# Shaping a helical minibinder against a DUF7770 domain

An arginine sits on a strand near the start of the target's chain, offering a positive tip for salt bridges and a long stem for other side chains to lie against. It belongs to a DUF7770 domain-containing protein from Pleosporales, and the sequence used here may be one domain of that protein.

Target: MATVRYAIPSNRDAIREMKIYAIIAVAHQKEEWLQAHTNHWCLYLKTSETTSVRINMIPDGSVRANSDGLKGNLVVSELKYVVSADSVHKSTIRIMDGLNVGHIVDAITEAGREKYEFDEDAVGCRKWTTDTLDLLIEKGLANTSDAEAAKENILKLWPDGTSLPLDEGTYYNQSPALWLSCR

Starting minibinder, 73 residues: DDDEVIEFFREEYEAGNARFFYYYLRQFFRDFEPSKRIRRAGISLVRSFLERSDLGPSEAAELLELLRELLSQ

The predicted pose of the binder on its target:
């Protein structure tokens, strides 16, 4: 079972070569996503004024942990919109010139950040998104001030802005095949 | 490739978590124009999920909404 999944697998190579101009961290409406009481957060890589590629960490129901949590899929989707209509908050992050989608995905996978486990309540996207922004700052790919501002917004419930402590989740080092054998 | 997408949907169906299954299918069908094969497979899997004895009322309502959406296209 792959931990990075392109929503249209045959488009993988074309998607990876798409140039990006900004990262947009987005909170989606509660109850429209996986968690009824918090916003789901993910990243949109802006590819034009009307298009994007979404980088979305989602629990994978088909890969069961023998332990406490749920394995994630990092889903990469080419979209005909910049951010979802379900968006209730957006934080735009300037990036280094000359980046493409593959540079961002590879930064994530080279650091092993696609190997992520949600807690047993399927909660963890806010931690993953925060950690990913930290990684992109560390690698010099994302503007520090913009990314830090986005991280502050992840600590709030939207649209009302009420404070919310960060989620929990863990990174692992096992192959997907081992997870399947552990059922 | 249609087969890879269909197999992913089937794996999520067999995993049995209605909310994850609902989320993956809904996002796919809203974000992409699926082939007839993918659409038929998705509809079939949603109908099969609705027949499960372990399905709660709110989960059933979400899957019925998804089924209506899939059939309207």
């Amino acid at each position: 079972m792959a931990t990075v999944r392109y929503a249209i697998p045959s488009n993988r190579d074309a998607i990876r070569e798409m140039k990006i101009y900004a990262i947009i961290a987005v909170a989606h409406q509660k109850e429209e996503w996986l968690q009824a009481h918090t916003n789901h957060w993910c990243l949109y890589l802006k590819t034009s004024e009307t298009t994007s590629v979404r980088i979305n960490m989602i629990p994978d129901g088909s890969v069961r942990a023998n332990s406490d949590g749920l394995k994630g899929n990092l889903v990469v989707s080419e979209l005909k919109y910049v951010v979802s209509a379900d968006s209730v908050h957006k934080s735009t992050i300037r990036i280094m010139d000359g980046l493409n989608v593959g540079h961002i995905v590879d930064a994530i996978t080279e650091a092993g950040r696609e190997k992520y486990e949600f807690d047993e309540d399927a909660v963890g996207c806010r931690k993953w998104t925060t950690d990913t922004l930290d990684l992109l700052i560390e690698k010099g790919l994302a503007n520090t001030s913009d990314a830090e501002a986005a991280k502050e917004n992840i600590l709030k419930l939207w649209p009302d802005g009420t404070s919310l402590p960060l989620d929990e989740g863990t990174y692992y080092n096992q192959s997907p095949a081992l997870w399947l054998s552990c059922r | 490739d249609d087969d890879e997408v269909i197999e992913f949907f089937r794996e999520e169906y067999e995993a049995g978590n209605a909310r994850f299954f609902y989320y993956y299918l809904r996002q796919f069908f809203r974000d992409f124009e699926p082939s007839k094969r993918i659409r038929r497979a998705g509809i079939s899997l949603v109908r099969s999920f609705l027949e499960r004895s372990d399905l709660g009322p709110s989960e059933a309502a979400e899957l019925l909404e998804l089924l209506r959406e899939l059939l309207s296209q």

All the structures and binding effects described here came from computer prediction, not from laboratory experiments. In each round, a script made one or two mutations in the best binder so far, called the reference, and the variant was compared with it.

## Helix 4 and the aromatic face

Round 1 made E62L in the binder's fourth helix, where Glu62 had no consistent contact with the target. The variant was predicted to come out far behind the reference and was discarded. It could not be placed reliably on the target, a result the contacts did not explain.

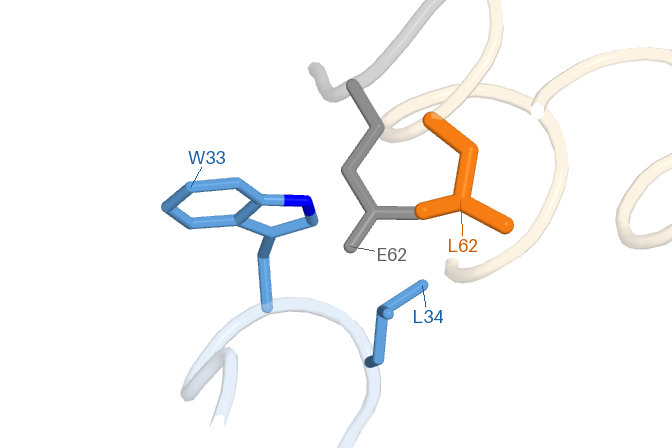
E62L near the target's Trp33 and Leu34, with the old side chain in gray, the new one in orange and target residues in blue. Dashes in these pictures mark polar contacts in a single prediction; only those that persist from model to model count as bonds in the text.

Round 2 combined F8L and Y24P. The binder's Phe8, in helix 1, lay against that arginine, the target's Arg5. Tyr24, in helix 2, touched the target's Ile58 and hydrogen-bonded to Asn73 and the backbone of Ile58 and Pro59. With both mutations, the binder was expected to grip far more loosely, and the reference stayed. No dependable complex emerged. Proline cannot make tyrosine's hydrogen bonds and tends to disrupt helices, though Leu8 may have shared the blame.

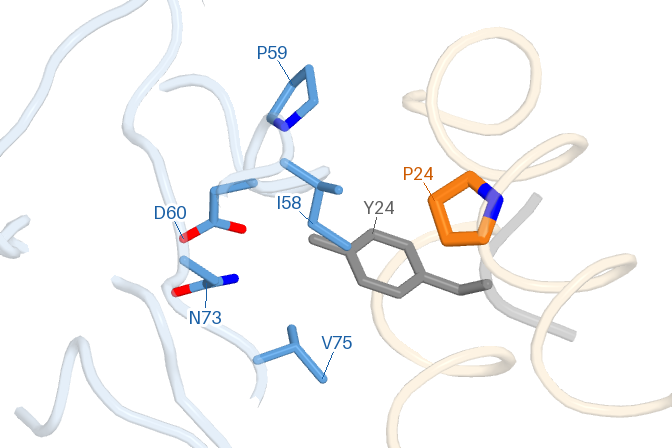
Y24P with the target's Ile58, Pro59, Asp60, Asn73 and Val75.

Round 3 paired Y23G with Y24N. Next to Tyr24, the binder's Tyr23 rested on the target's Trp33, Leu34 and Ile58 and hydrogen-bonded to Asn56. Predicted binding strength seemed far lower than the reference's, so the pair was dropped. The binding position became uncertain, plausibly because two adjacent rings had been stripped from the contact face at once.

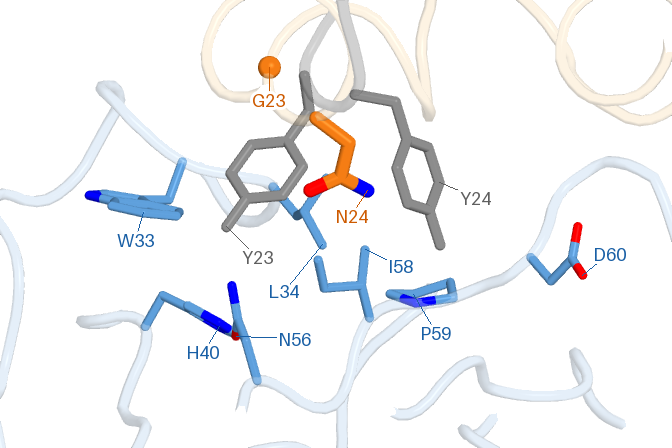
The Y23G, Y24N variant laid onto the earlier pose, near the target's Trp33, Asn56, Ile58 and Pro59.

## Along the target's N-terminal stretch

Round 4 made F8N and F32H. Phe8 still leaned on the target's Arg5, while Phe32, in the loop after helix 2, touched the target's Ala7, Ile8 and Ser77. Given these mutations, computed binding rose sharply, and the variant became the reference.

Asn8 kept the Arg5 contact and added a hydrogen bond to the backbone of the target's Tyr6, while His32 touched only Ile8. Elsewhere, the binder's Val5 reached the target's Ile8, and Glu12 exchanged a hydrogen bond to the target's Gly61 backbone for a salt bridge and packing with Arg5. The binder's Ala15 and Tyr24 lost their packing against Ser62 and Ile58, respectively. The new polar links may have anchored helix 1, but this round could not divide the credit between the mutations.

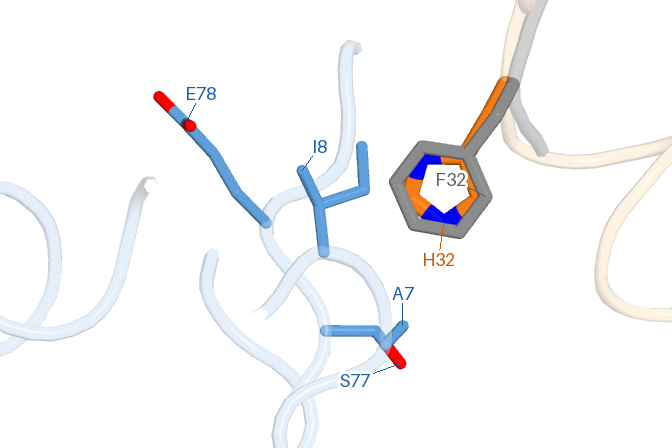
F32H with the target's Ala7, Ile8, Ser77 and Glu78.

## Around the edges of helices 1 and 2

Round 5 tried A15V in helix 1, where the binder's Ala15 sat against the target's Gly61. The valine variant was predicted to fall well behind the reference and was set aside. It found no reliable seat, perhaps because a branched side chain was too bulky so close to the target's loop.

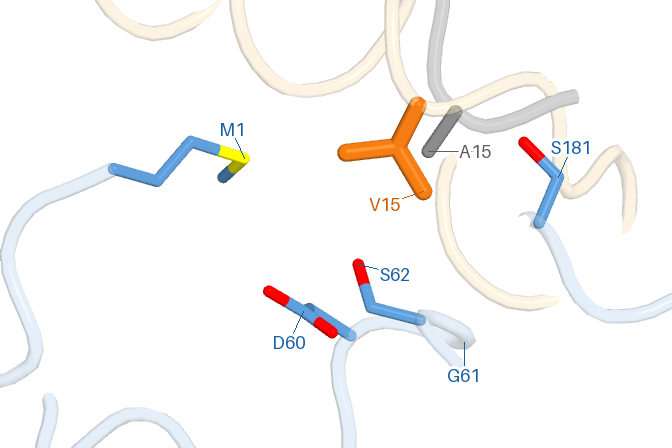
A15V with the target's Asp60, Gly61, Ser62 and Ser181.

Round 6 joined R30K with E33G. The binder's Arg30, in helix 2, formed a salt bridge with the target's Glu32, and Glu33, in the following loop, had no regular partner on the target. Once both were changed, the modelled grip was much looser, and the reference held. The complex was poorly defined. Lysine keeps the charge but has less reach, and glycine can loosen a loop, so either could have contributed.

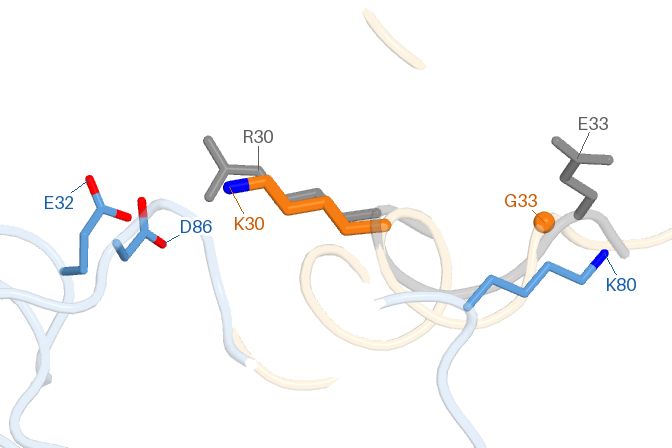
The R30K, E33G variant laid onto the earlier pose, near the target's Glu32, Lys80 and Asp86.

Round 7 made N8G, removing the binder side chain that touched the target's Arg5 and hydrogen-bonded to the Tyr6 backbone. Computed binding strength looked far lower, and Asn8 was kept. The variant had no convincing placement. Glycine offers no side chain for either interaction and may also have weakened the helix.

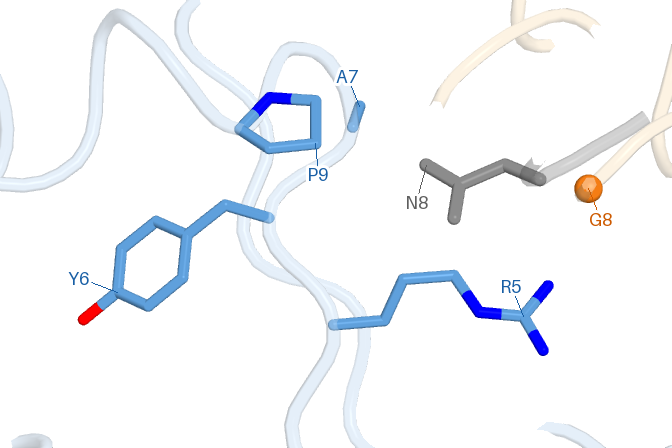
N8G with the target's Arg5, Tyr6, Ala7 and Pro9.

Round 8 brought together E11Q and F28H. The binder's Glu11, in helix 1, formed a salt bridge with the target's Arg5, and Phe28, in helix 2, covered the target's Ala7 and Ile8. Predicted binding dropped steeply, and neither mutation was retained. No clear binding arrangement remained. Losing the charge pair or putting a polar ring on a hydrophobic patch could each account for that.

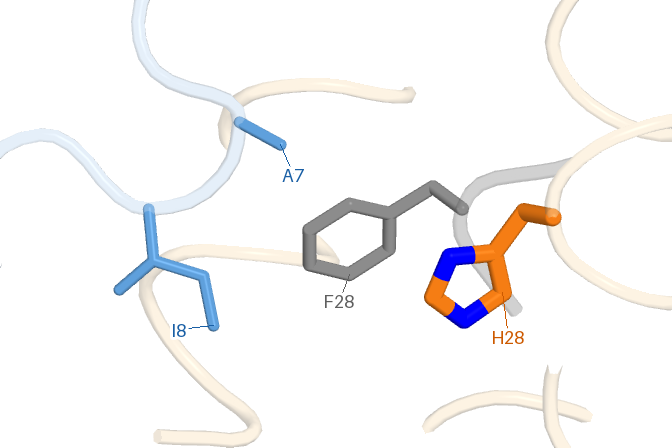
F28H with the target's Ala7 and Ile8.

Round 9 tested E4D with Y24K. The binder's Glu4, early in helix 1, rested on the target's Pro9, and Tyr24 by now lay against the target's Arg5 and Val75. The pair was expected to finish far behind, leaving the reference unchanged. Its placement was unreliable. Lysine may have brought unwelcome positive charge near Arg5, and every replacement tried for Tyr24 lacked its ring, though each came with a second mutation.

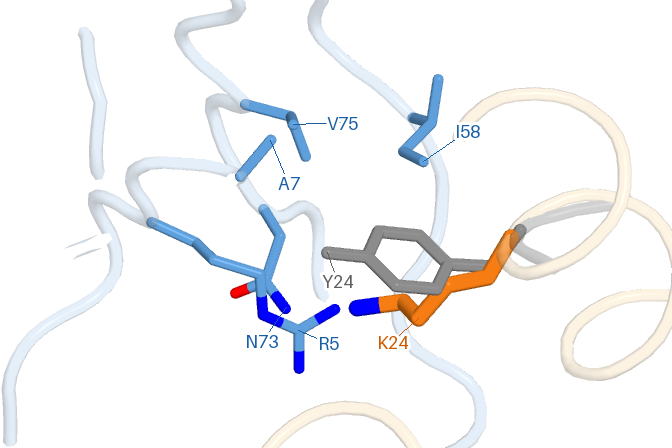
Y24K laid onto the earlier pose, near the target's Arg5, Ile58, Asn73 and Val75.

## Helix 2, from Arg54 to the tryptophan loop

Round 10 reversed a charge with D31R. The binder's Asp31 formed a salt bridge with the target's Arg54, touched Leu79 and Tyr81, and hydrogen-bonded to Tyr81. With arginine there, the binder was predicted to hold the target far more loosely, so Asp31 stayed. No trustworthy complex formed, probably because attraction to Arg54 had turned into repulsion.

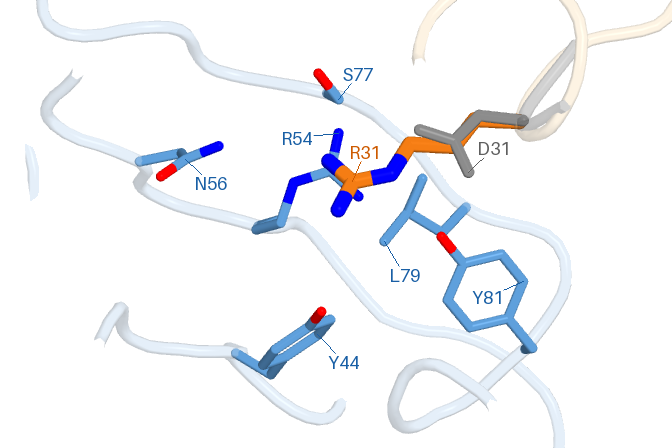
D31R laid onto the earlier pose, near the target's Arg54, Leu79 and Tyr81.

Round 11 made Q27R one helical turn away, where the binder's Gln27 lay against the same Arg54. Modelled binding strength appeared much lower, and the mutation was rejected. Again the binder could not be positioned with confidence, which suggested that this patch resisted added positive charge.

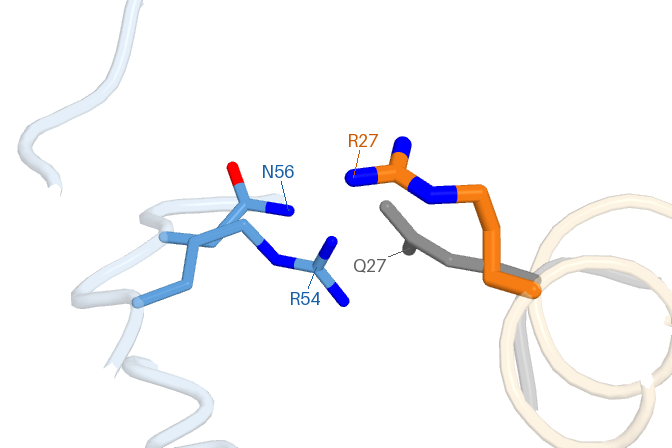
Q27R with the target's Arg54 and Asn56.

Round 12 introduced R19Q near the start of helix 2. The binder's Arg19 touched the target's Leu34 and hydrogen-bonded to its backbone. Given this mutation, predicted binding rose, and the variant took over as the reference. Gln19 settled against the target's Trp33, and the binder's Ala15 gained contact with the target's Asp60. The shorter, neutral side chain may have fitted the loop better, outweighing the lost hydrogen bond.

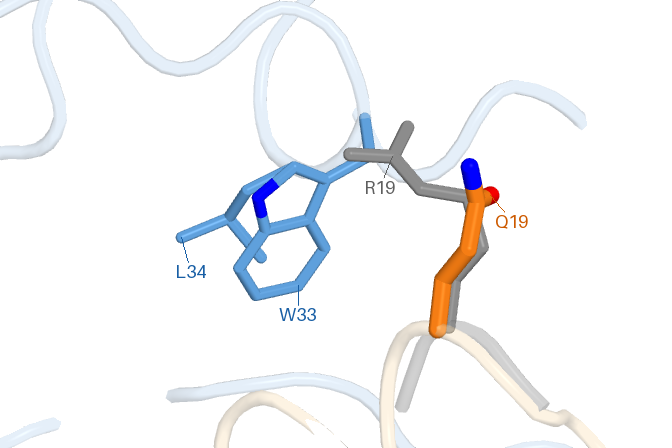
R19Q with the target's Trp33 and Leu34.

## Helix 1 beside Arg5

Round 13 tried N8W, again replacing the binder asparagine that met the target's Arg5 and Tyr6 backbone. The variant was computed to land far behind the reference and was not kept. Trp8 touched the target's Arg5 and Val75, and the binder's Ala15 and Tyr24 recovered some earlier contacts. However, the Tyr6 hydrogen bond vanished, along with the binder's Val5 contact to Ile8 and Glu12's hold on Arg5. Together with the glycine result, this suggested that position 8 needed a compact hydrogen-bonding group more than bulk.

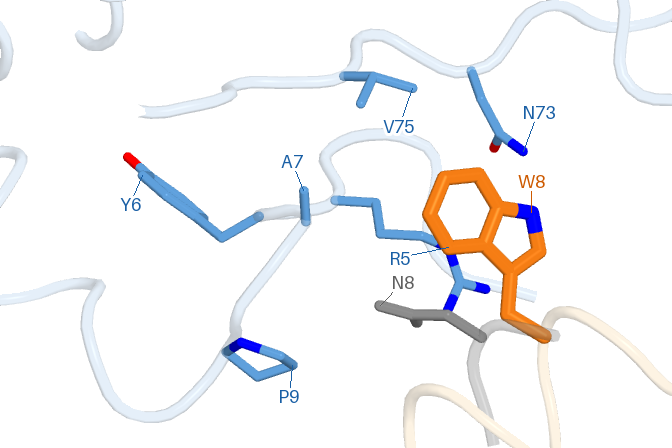
N8W with the target's Arg5, Tyr6, Asn73 and Val75.

Round 14 made E12A. The binder's Glu12 lay along the target's Arg5 and formed a salt bridge with it, but also sat near the like-charged Asp60. Once it was shortened to alanine, the expected grip was far looser, and the reference stood. Ala12 made no lasting contact, and Ala15 lost touch with Asp60. New hydrogen bonds from the binder's Asn8 to Arg5 and from Arg26 to the target's Glu32 backbone did not compensate. Relieving the repulsion apparently could not make up for leaving the space empty.

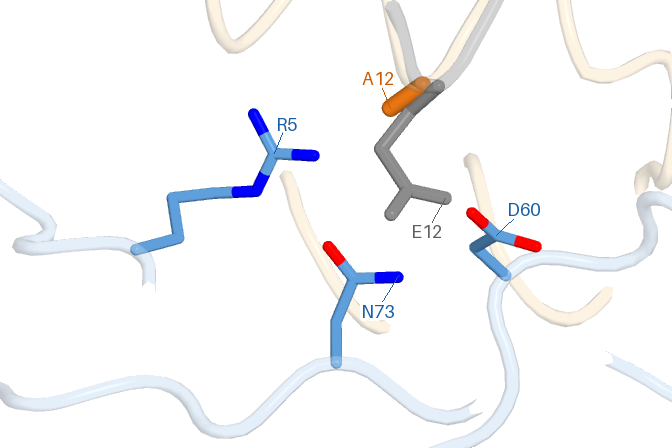
E12A with the target's Arg5, Asp60 and Asn73.

Round 15 replaced the same glutamate, between the target's Arg5 and Asp60, through E12F. Predicted binding strength seemed higher than the reference's, and Phe12 was carried forward. Its ring touched the target's Arg5, Ile58, Asp60 and Asn73. Around Arg5, the binder's Asn8 traded packing for a hydrogen bond, Glu11 drew closer and Tyr24 lost contact. Both alanine and phenylalanine removed the charge, so the difference probably lay in filling the space, perhaps helped by the ring's attraction to arginine.

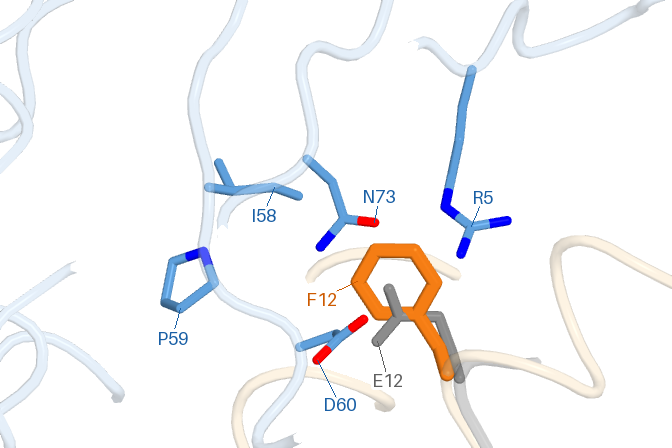
E12F with the target's Arg5, Ile58, Asp60 and Asn73.

## The rim and helix 3

Round 16 made E4F, where the binder's Glu4 rested on the target's Pro9. Modelled binding stayed about level, so the reference was retained. Phe4 also touched Pro9, while the binder's Glu11 lost contact with the target's Met1. The ring found no additional partner, which may be why it added nothing.

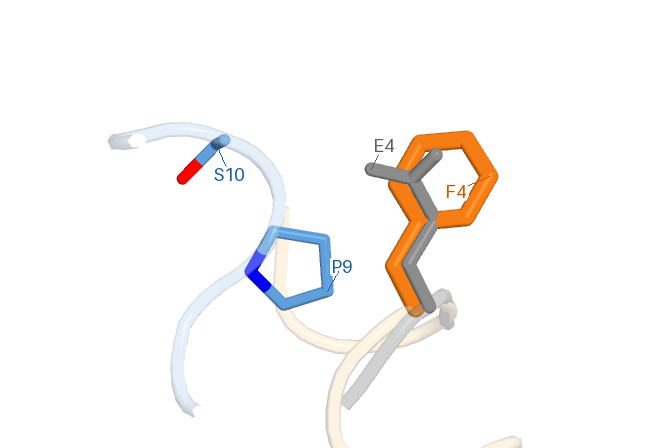
E4F with the target's Pro9 and Ser10.

Round 17 tested F49Y in helix 3, where the binder's Phe49 had no persistent target contact. The variant was predicted to come out roughly even with the reference and was not adopted. Tyr49 only grazed the target's Arg183, probably too lightly to matter.

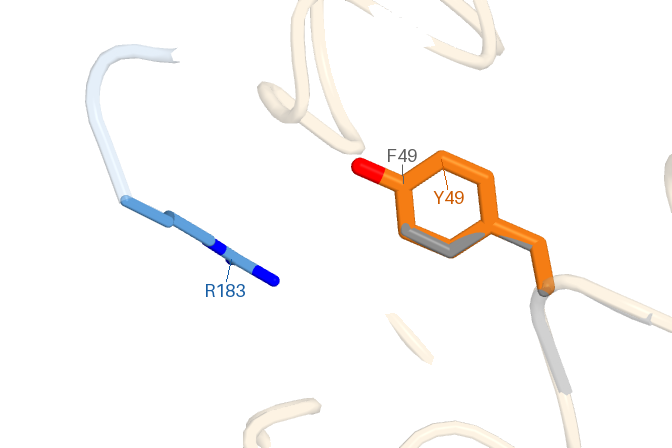
F49Y with the target's Arg183.

## What this target wants from a binder

The best design was the one from round 15, carrying F8N, E12F, R19Q and F32H. It was predicted to bind far better than the starting binder, with a confidently modelled interface.

Final minibinder: DDDEVIENFREFYEAGNAQFFYYYLRQFFRDHEPSKRIRRAGISLVRSFLERSDLGPSEAAELLELLRELLSQ

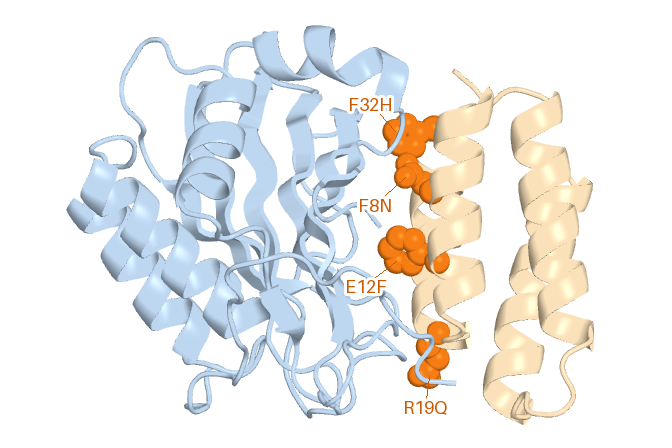
The whole final complex, with the target in pale blue, the binder in pale orange and side chains that differ from the start as orange spheres.

On the binder's helix 1, the predictions favored surrounding the target's Arg5 with complementary side chains. Position 8 suited an asparagine that hydrogen-bonded to Arg5 and the Tyr6 backbone, and position 12 suited an aromatic ring reaching toward Ile58. Glu11 supplied a salt bridge, though it was never changed alone. Position 15 did better with a small alanine beside the target's Gly61, while position 4 accepted glutamate or phenylalanine.

On helix 2, they favored neutral glutamine at position 19 beside the target's Trp33, and glutamine at 27 and aspartate at 31 facing Arg54. The binder's Phe20, Tyr23, Tyr24 and Phe28 formed the aromatic face, with His32 just beyond it against the target's Ile8. Evidence for these was weaker, since Phe20 was never mutated and the others changed only in pairs.

The predictions argued against arginine opposite the target's Arg54, glycine or tryptophan at binder position 8, alanine at 12, valine at 15 and, for unexplained reasons, leucine at 62.